# Editing a nanobody against Internalin

The target is Internalin from Flavobacteriaceae.

Target sequence: MVIDYPLYFTPNSDGYNDTWNIYSIDTQPDAIIYIFDRYGRLLKQLNPKGKGWDGTYNGNLMPTNDYWFTVEYREPKTNERKIMKAHFTLKR

Starting nanobody, numbered sequentially along the chain: DVQLVESGGGLVQAGGSLRLSCAASGFTGRVVVGYWGRQAPGKGREWVSGIIILIDYPAYASSVKGRFTISRDNAKNTLYLQMNNLKPEDTALYYCARNEPGDGDVDSDPILHWGQGTQVTVSS

Predicted complex (target, then binder):
């Protein structure tokens, strides 16, 4: 299974690309998704079926920067639990 | 109730080493990250090191990289910071933190828990 995700998003409240989530991750309801800043601080846990990350932490807008995620999922072909880490850009 | 208790601080000469411990209790959910911060007198809080526990991935501030090593013992719910080649500028109150994940059924903000800190003093 290839984990596909947006390389960036623009949470500027214009109604477009205002949230980030992994594409089609709702087909894996047991997937576990965490968002981190570049220093490894946990910013958000996403539900695979949820609205995605709006680019905030403790009510504050996170700045334009690279952010990281981990996703723990089940490989459909082998039924093996896997963890992937990658990054994306929050752009205002 | 969640508690984090740091220990292992003290007075050490420059060039010396200390190992800090952070014992955690009262967490009911999956613990995702642990990290250490410090606050020197008259300065703001500084992030020192963190670890993404799920993938055993450490990160360090540039000022301590190569000298400090973060580690953990999941069986003891304990986070460690091995500090080598200590310098007077490392003098600070060192505190640990852990994130508690939110409710896994709903998108949620993680809850950050801090310890009270342990003093490290490095004499020249």
């Amino acid at each position: 299974m290839v984990i596909d995700y947006p390389l960036y998003f623009t949470p500027n409240s214009d109604g477009y690309n205002d949230t980030w989530n992994i594409y089609s991750i709702d087909t894996q309801p047991d997937a576990i998704i965490y968002i981190f800043d570049r220093y490894g601080r946990l910013l958000k846990q996403l539900n695979p079926k949820g609205k995605g990350w709006d680019g905030t932490y403790n009510g504050n807008l996170m700045p334009t920067n690279d952010y990281w995620f981990t996703v723990e999922y089940r490989e459909p072909k082998t039924n093996e639990r896997k963890i992937m880490k990658a990054h994306f850009t929050l752009k205002r | 109730d969640v508690q984090l208790v740091e220990s292992g601080g003290g007075l050490v000469q420059a060039g010396g080493s200390l190992r800090l411990s952070c014992a955690a209790s009262g967490f009911t959910g999956r613990v995702v990250v642990g990290y250490w911060g410090r606050q020197a007198p008259g300065k703001g809080r500084e992030w020192v090191s963190g670890i993404i526990i799920l993938i055993d991935y450490p990160a360090y501030a540039s000022s301590v990289k190569g000298r400090f090593t973060i580690s953990r013992d999941n069986a003891k719910n304990t986070l460690y910071l091995q500090m080598n080649n200590l310098k007077p500028e490392d003098t600070a109150l060192y505190y640990c933190a852990r994130n508690e994940p939110g409710d896994g059924d709903v998108d949620s903000d993680p809850i950050l828990h801090w310890g009270q800190g342990t003093q490290v003093t490095v004499s020249s």

All structures and outcomes here are computed predictions, unconfirmed by experiment.

## Step 1: Asn99Ser and Ser108Asp

Predicted affinity with Asn99Ser and Ser108Asp in CDR3: little departure from the starting design, which remains the baseline. The shorter Ser99 only grazes target Leu42, where Asn99 packs, and position 108 stays at the fringe of target Lys44 and Gln45. Contacts with target Tyr34, Leu46 and Asn47 also drop away, at no evident cost.

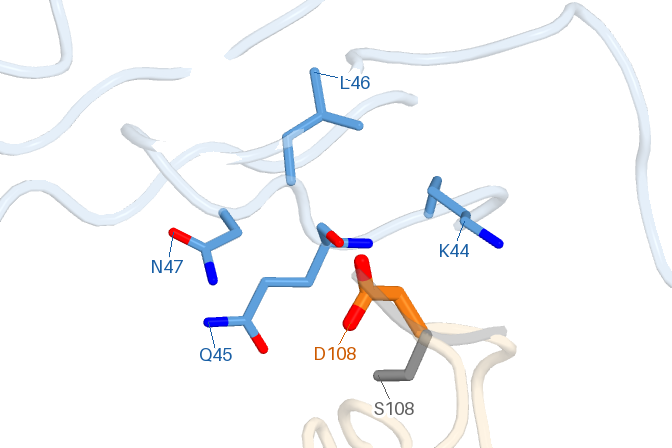
Ser108Asp, with the old side chain in gray, the new one in orange, and target Lys44, Gln45, Leu46 and Asn47 in blue. Only one of the repeated predictions is pictured each time, with dashes for its possible hydrogen bonds; the text goes by what most predictions agree on, which may be fewer bonds.

## Step 2: Gly34Met and Pro101Gly

As a result of Gly34Met in CDR1 and Pro101Gly in CDR3, predicted affinity is gained, and both edits enter the baseline. The contacts do not explain why: neither new residue steadily touches the target, Pro101's faint contacts with target Tyr34 and Gln45 disappear, and binder Leu54 leaves target Tyr34. Methionine may fill space within the nanobody, or glycine may let CDR3 settle differently.

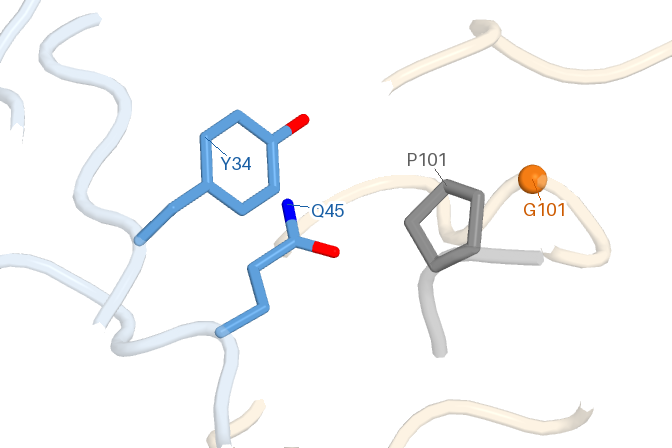
Pro101Gly near target Tyr34 and Gln45.

## Step 3: Ile55Gln and Asp109Gln

Against the baseline, Ile55Gln in CDR2 and Asp109Gln in CDR3 sharply lower predicted affinity and are dropped. Ile55 rests against target Lys85, and Asp109 forms a salt bridge with target Lys44. The variant cannot be placed reliably on the target, but the loss of a hydrophobic contact, a charge pair or both is a plausible cause.

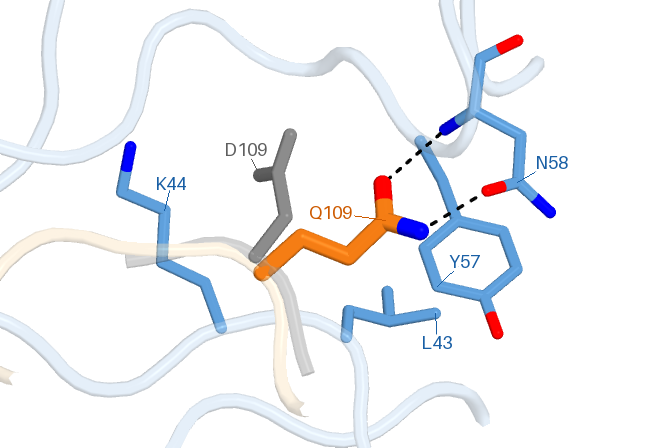
Asp109Gln near target Leu43, Lys44, Tyr57 and Asn58.

## Step 4: Tyr35Arg and Leu54Gln

In this binder, Tyr35Arg in CDR1 and Leu54Gln in CDR2 greatly reduce predicted binding, so the baseline stands. Tyr35 lies against target Arg41 and hydrogen-bonds to the backbone of target Leu42, while Leu54 touches target Ile83. No trustworthy arrangement emerges for the variant. Arginine might repel target Arg41, and polar glutamine may suit the hydrophobic contact poorly.

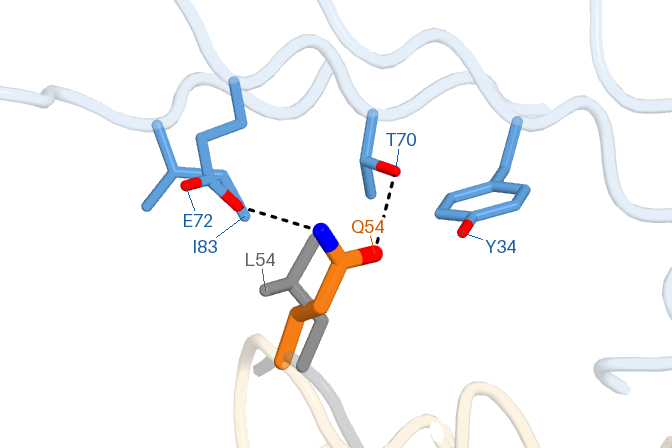
Leu54Gln near target Tyr34, Thr70, Glu72 and Ile83.

## Step 5: Arg30Gln, Leu54Phe, Asp105Ile and Asp109Pro

Here the edits are Arg30Gln, Leu54Phe, Asp105Ile and Asp109Pro: predicted binding worsens greatly, and none is kept. They remove the charges that pair CDR1's Arg30 with target Glu72 and CDR3's Asp109 with target Lys44, and alter the residues meeting target Ile83 and Asn47. The new contacts are uncertain, and no single edit can take the blame.

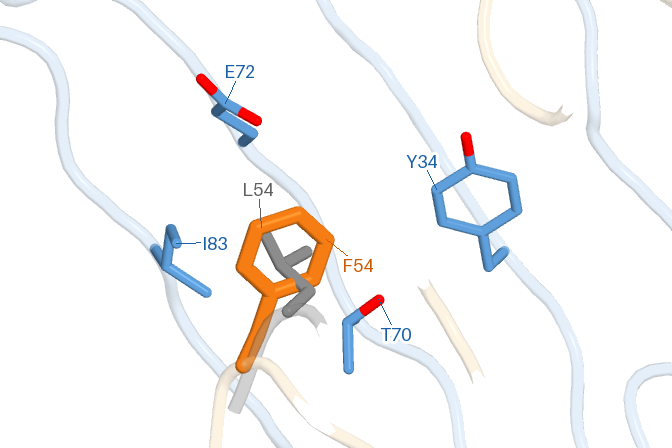
Leu54Phe near target Tyr34, Thr70, Glu72 and Ile83.

## Step 6: Met34Ala

Predicted affinity with Met34Ala: a decline from the baseline, so methionine stays. Neither residue makes lasting contact with the target. This single edit suggests that the larger side chain helps indirectly, perhaps by supporting the binding loops.

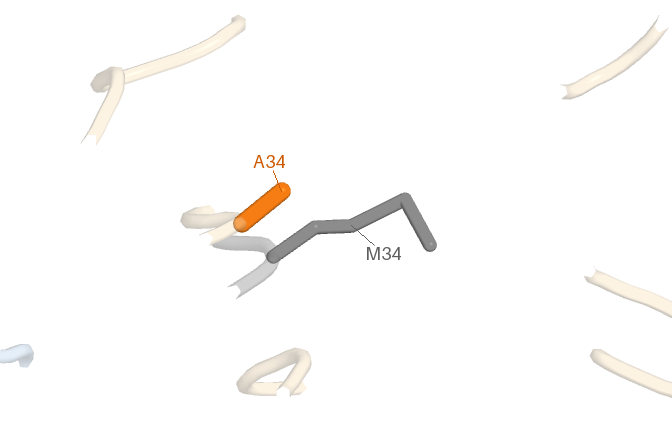
Met34Ala, with no target residue close enough to be drawn.

## Step 7: Asp107Ile

As a result of Asp107Ile in CDR3, predicted affinity falls, and aspartate is retained. Asp107 sits against target Leu46 and hydrogen-bonds to the target backbone at Asn47, Lys51 and Gly52. Isoleucine's side chain cannot make such bonds and leans on target Lys44 instead. Binder Asp105 and Ser108 also lose their backbone bonds to the target, suggesting that Asp107 anchors this whole stretch.

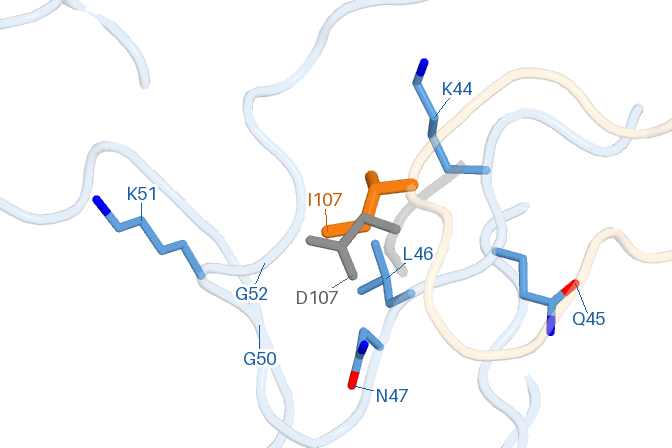
Asp107Ile near target Lys44, Leu46, Asn47, Lys51 and Gly52.

## Step 8: Ile52Arg

Relative to the baseline, Ile52Arg in CDR2 lowers predicted affinity steeply and is discarded. Ile52 nestles against target Phe36 and Gly40. The variant's binding geometry is unresolved, but a long, charged side chain probably fits poorly on this nonpolar patch.

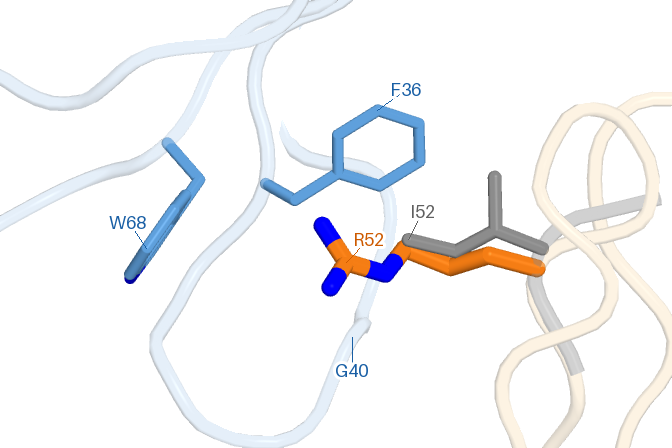
Ile52Arg near target Phe36, Gly40 and Trp68.

## Step 9: Gly102Leu

In this binder, Gly102Leu in CDR3 reduces predicted binding and is not kept. Gly102 only brushes target Gln45, whereas Leu102 makes a backbone hydrogen bond to it, so the contacts do not account for the decline. The loop may need glycine's conformational freedom.

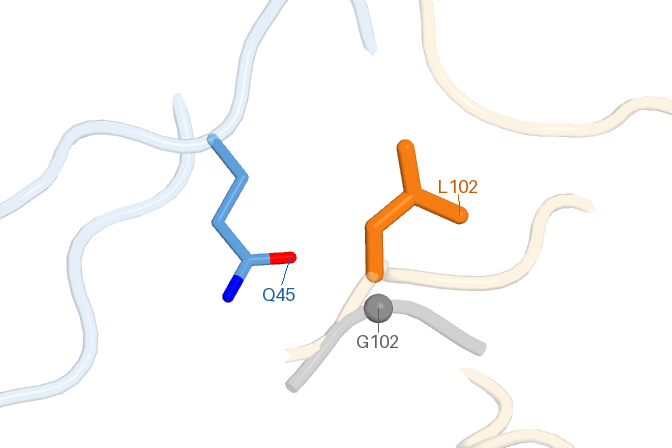
Gly102Leu beside target Gln45.

## Step 10: Arg30Tyr, Val32Thr, Leu54Tyr and Asp105Ser

This step combines Arg30Tyr, Val32Thr, Leu54Tyr and Asp105Ser: predicted binding worsens severely, leaving the baseline unchanged. Tyr30 cannot reproduce the salt bridge to target Glu72, and threonine brings a hydroxyl to where CDR1's Val32 meets target Tyr34, Phe36 and Leu42. The contacts of binder Leu54 and Asp105 may suffer too. Without a dependable model of the complex, these remain possibilities.

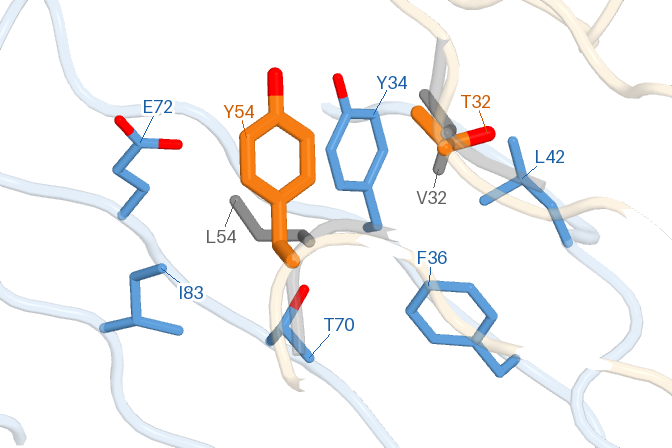
Val32Thr and Leu54Tyr near target Tyr34, Phe36, Leu42, Glu72 and Ile83.

## Step 11: Ser108Arg and Asp109Ala

Predicted affinity with Ser108Arg and Asp109Ala: a decline from the baseline, so neither carries forward. Ser108's backbone-to-backbone hydrogen bond with target Gln45 gives way to glancing contact, and Ala109 loses the salt bridge to target Lys44. Bonds from binder Gly104 to target Asn47 and from binder Asp107 to target Lys51 also vanish. A more positive loop probably suits the nearby target lysine less well.

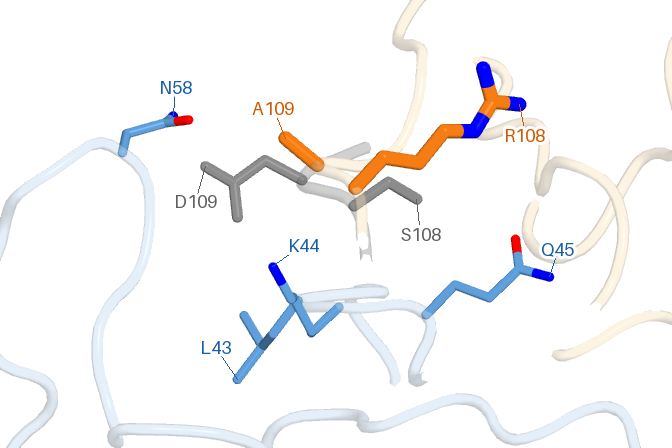
Ser108Arg and Asp109Ala near target Leu43, Lys44, Gln45 and Asn58.

## Step 12: Asn99Gln

As a result of Asn99Gln in CDR3, predicted affinity is gained, making this the new baseline. Asn99 now scarcely reaches target Leu42, but Gln99 packs against it and hydrogen-bonds to its backbone. One extra methylene appears to bring the amide within range, outweighing the loss of binder Asp107's bond to target Lys51.

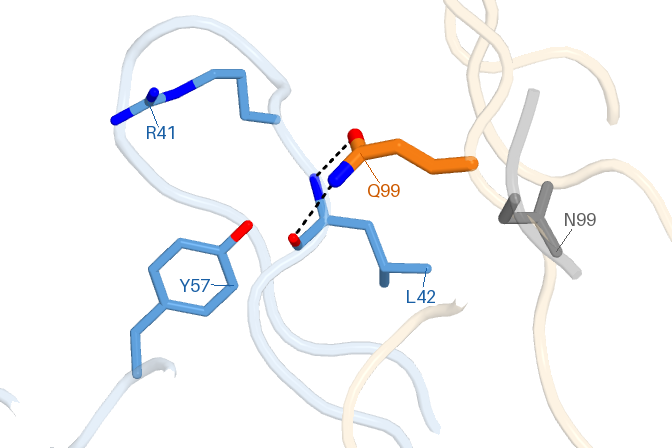
Asn99Gln near target Arg41, Leu42 and Tyr57.

## Step 13: Gln99Val, Asp103Thr, Asp107Glu and Asp109Leu

Against the new baseline, Gln99Val, Asp103Thr, Asp107Glu and Asp109Leu greatly lower predicted affinity, and all four CDR3 edits are dropped. Val99 still touches target Leu42 but loses the hydrogen bond. Glu107 lies against target Lys44, Leu46 and Asn47 without aspartate's bond to the backbone. Thr103 and Leu109 make no consistent contact, so the salt bridge to target Lys44 is gone. Packing alone seems a poor substitute for these polar links.

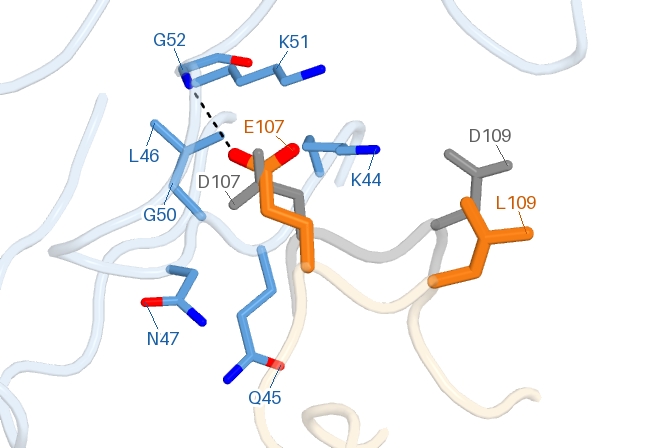
Asp107Glu and Asp109Leu near target Lys44, Leu46, Asn47 and Lys51.

## Step 14: Ile52His and Gly104His

In this binder, Ile52His in CDR2 and Gly104His in CDR3 reduce predicted binding and are set aside. His52 keeps target Phe36 but trades target Gly40 for Thr70. His104 preserves the backbone bond to target Asn47, and binder Ile55 gains contact with target Ile83. A more polar residue at 52 may be the cost, consistent with step 8, though the two edits are not separated.

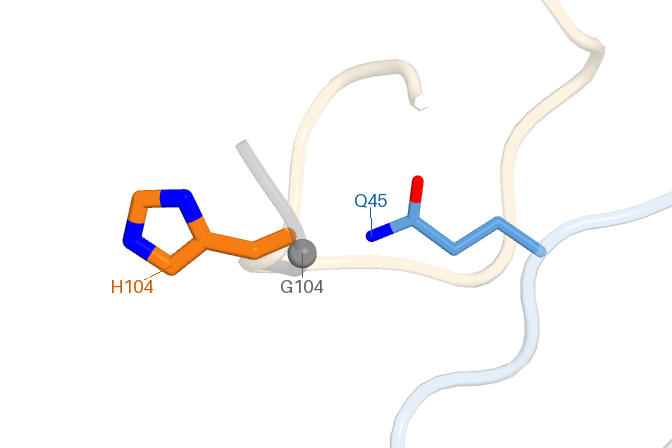
Gly104His beside target Gln45.

## Step 15: Gly104Asn

The edit here is Gly104Asn: predicted binding roughly holds, and the baseline keeps glycine. Asn104 retains the backbone bond to target Asn47 and adds hydrogen bonds to target Gln45 and the backbone of target Ala31. Binder Arg30 also bonds to target Tyr34. These new bonds may merely repay the cost of displacing water.

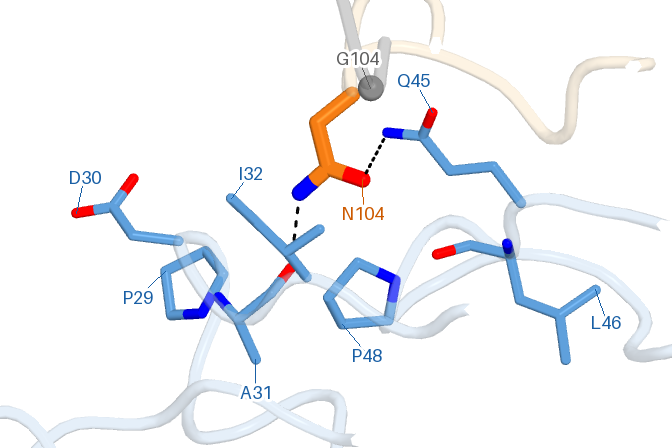
Gly104Asn near target Ala31, Ile32, Gln45 and Leu46.

## Step 16: Val106Thr

Predicted affinity with Val106Thr in CDR3: no clear departure from the baseline, which stays as it is. These similarly shaped residues both skim target Gln45 and Asn47. Hydrogen bonds appear from binder Arg30 to target Tyr34 and from binder Asp107 to the backbone of target Lys51, without evident benefit.

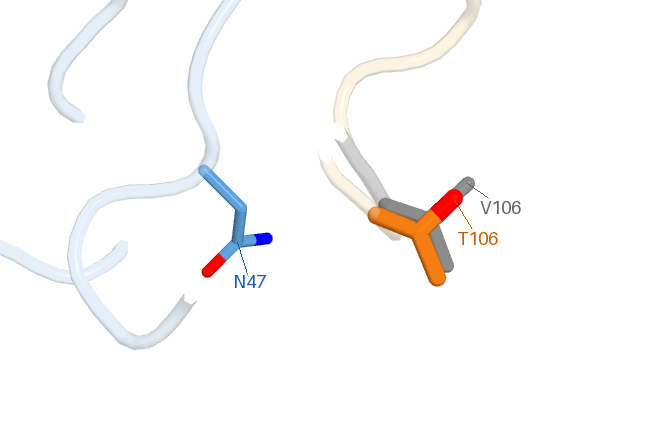
Val106Thr beside target Asn47.

## Step 17: Leu54Ile, Tyr57Asp, Val106Thr and Leu112Thr

As a result of Leu54Ile, Tyr57Asp, Val106Thr and Leu112Thr, predicted affinity is gained, and all four are kept. In CDR2, Asp57 turns a marginal contact with target Lys85 into a salt bridge, while position 54 shifts from target Glu72 and Ile83 to target Tyr34. In CDR3, Thr106 remains peripheral and Thr112 newly grazes target Tyr57. Binder Val33, Ile55 and Asp107 gain contacts with target Gly40, Ile83 and Lys51, respectively. The salt bridge is an appealing explanation, but only Val106Thr has been tried alone, with little effect.

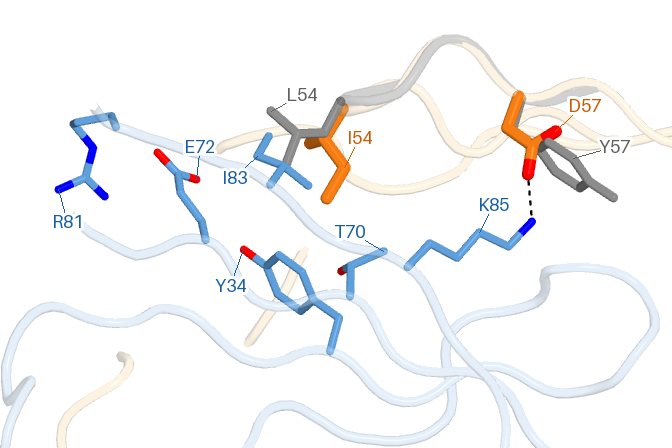
Leu54Ile and Tyr57Asp near target Tyr34, Glu72, Ile83 and Lys85.

## The final design

The step 17 variant ranks highest and is predicted to bind far better than the start. It carries Gly34Met, Leu54Ile, Tyr57Asp, Asn99Gln, Pro101Gly, Val106Thr and Leu112Thr.

Final sequence: DVQLVESGGGLVQAGGSLRLSCAASGFTGRVVVMYWGRQAPGKGREWVSGIIIIIDDPAYASSVKGRFTISRDNAKNTLYLQMNNLKPEDTALYYCARQEGGDGDTDSDPITHWGQGTQVTVSS

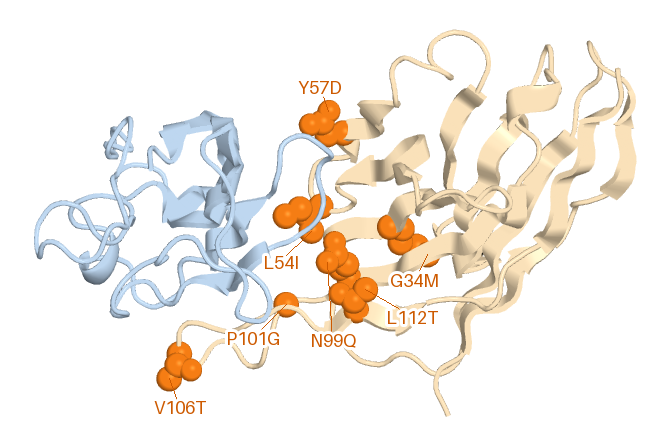
The final complex, with the target in pale blue, the binder in pale orange and side chains that differ from the start as orange spheres.

## What this target wants

The predictions favor compact hydrophobic residues, binder Val32, Val33, Ile52 and Ile54, over the target patch formed by Tyr34, Phe36, Gly40 and Leu42. Binder Tyr35, Trp47, Ile55 and Pro110 extend that packing. Around it, they favor complementary charges: binder Arg30, Asp57 and Asp109 pair with target Glu72, Lys85 and Lys44, respectively, although none of these pairs is tested alone.

Single edits support two polar side chains that reach the target backbone, Gln99 and Asp107, along with Met34 and Gly102, which seem to act indirectly. Binder positions 104 and 106 tolerate the small polar replacements tried.

The predictions disfavor arginine at binder position 52, isoleucine at 107, alanine at 34 and leucine at 102, as well as every tested combination that removes Arg30 or Asp109. Extra hydrogen bonds alone do not reliably raise predicted affinity.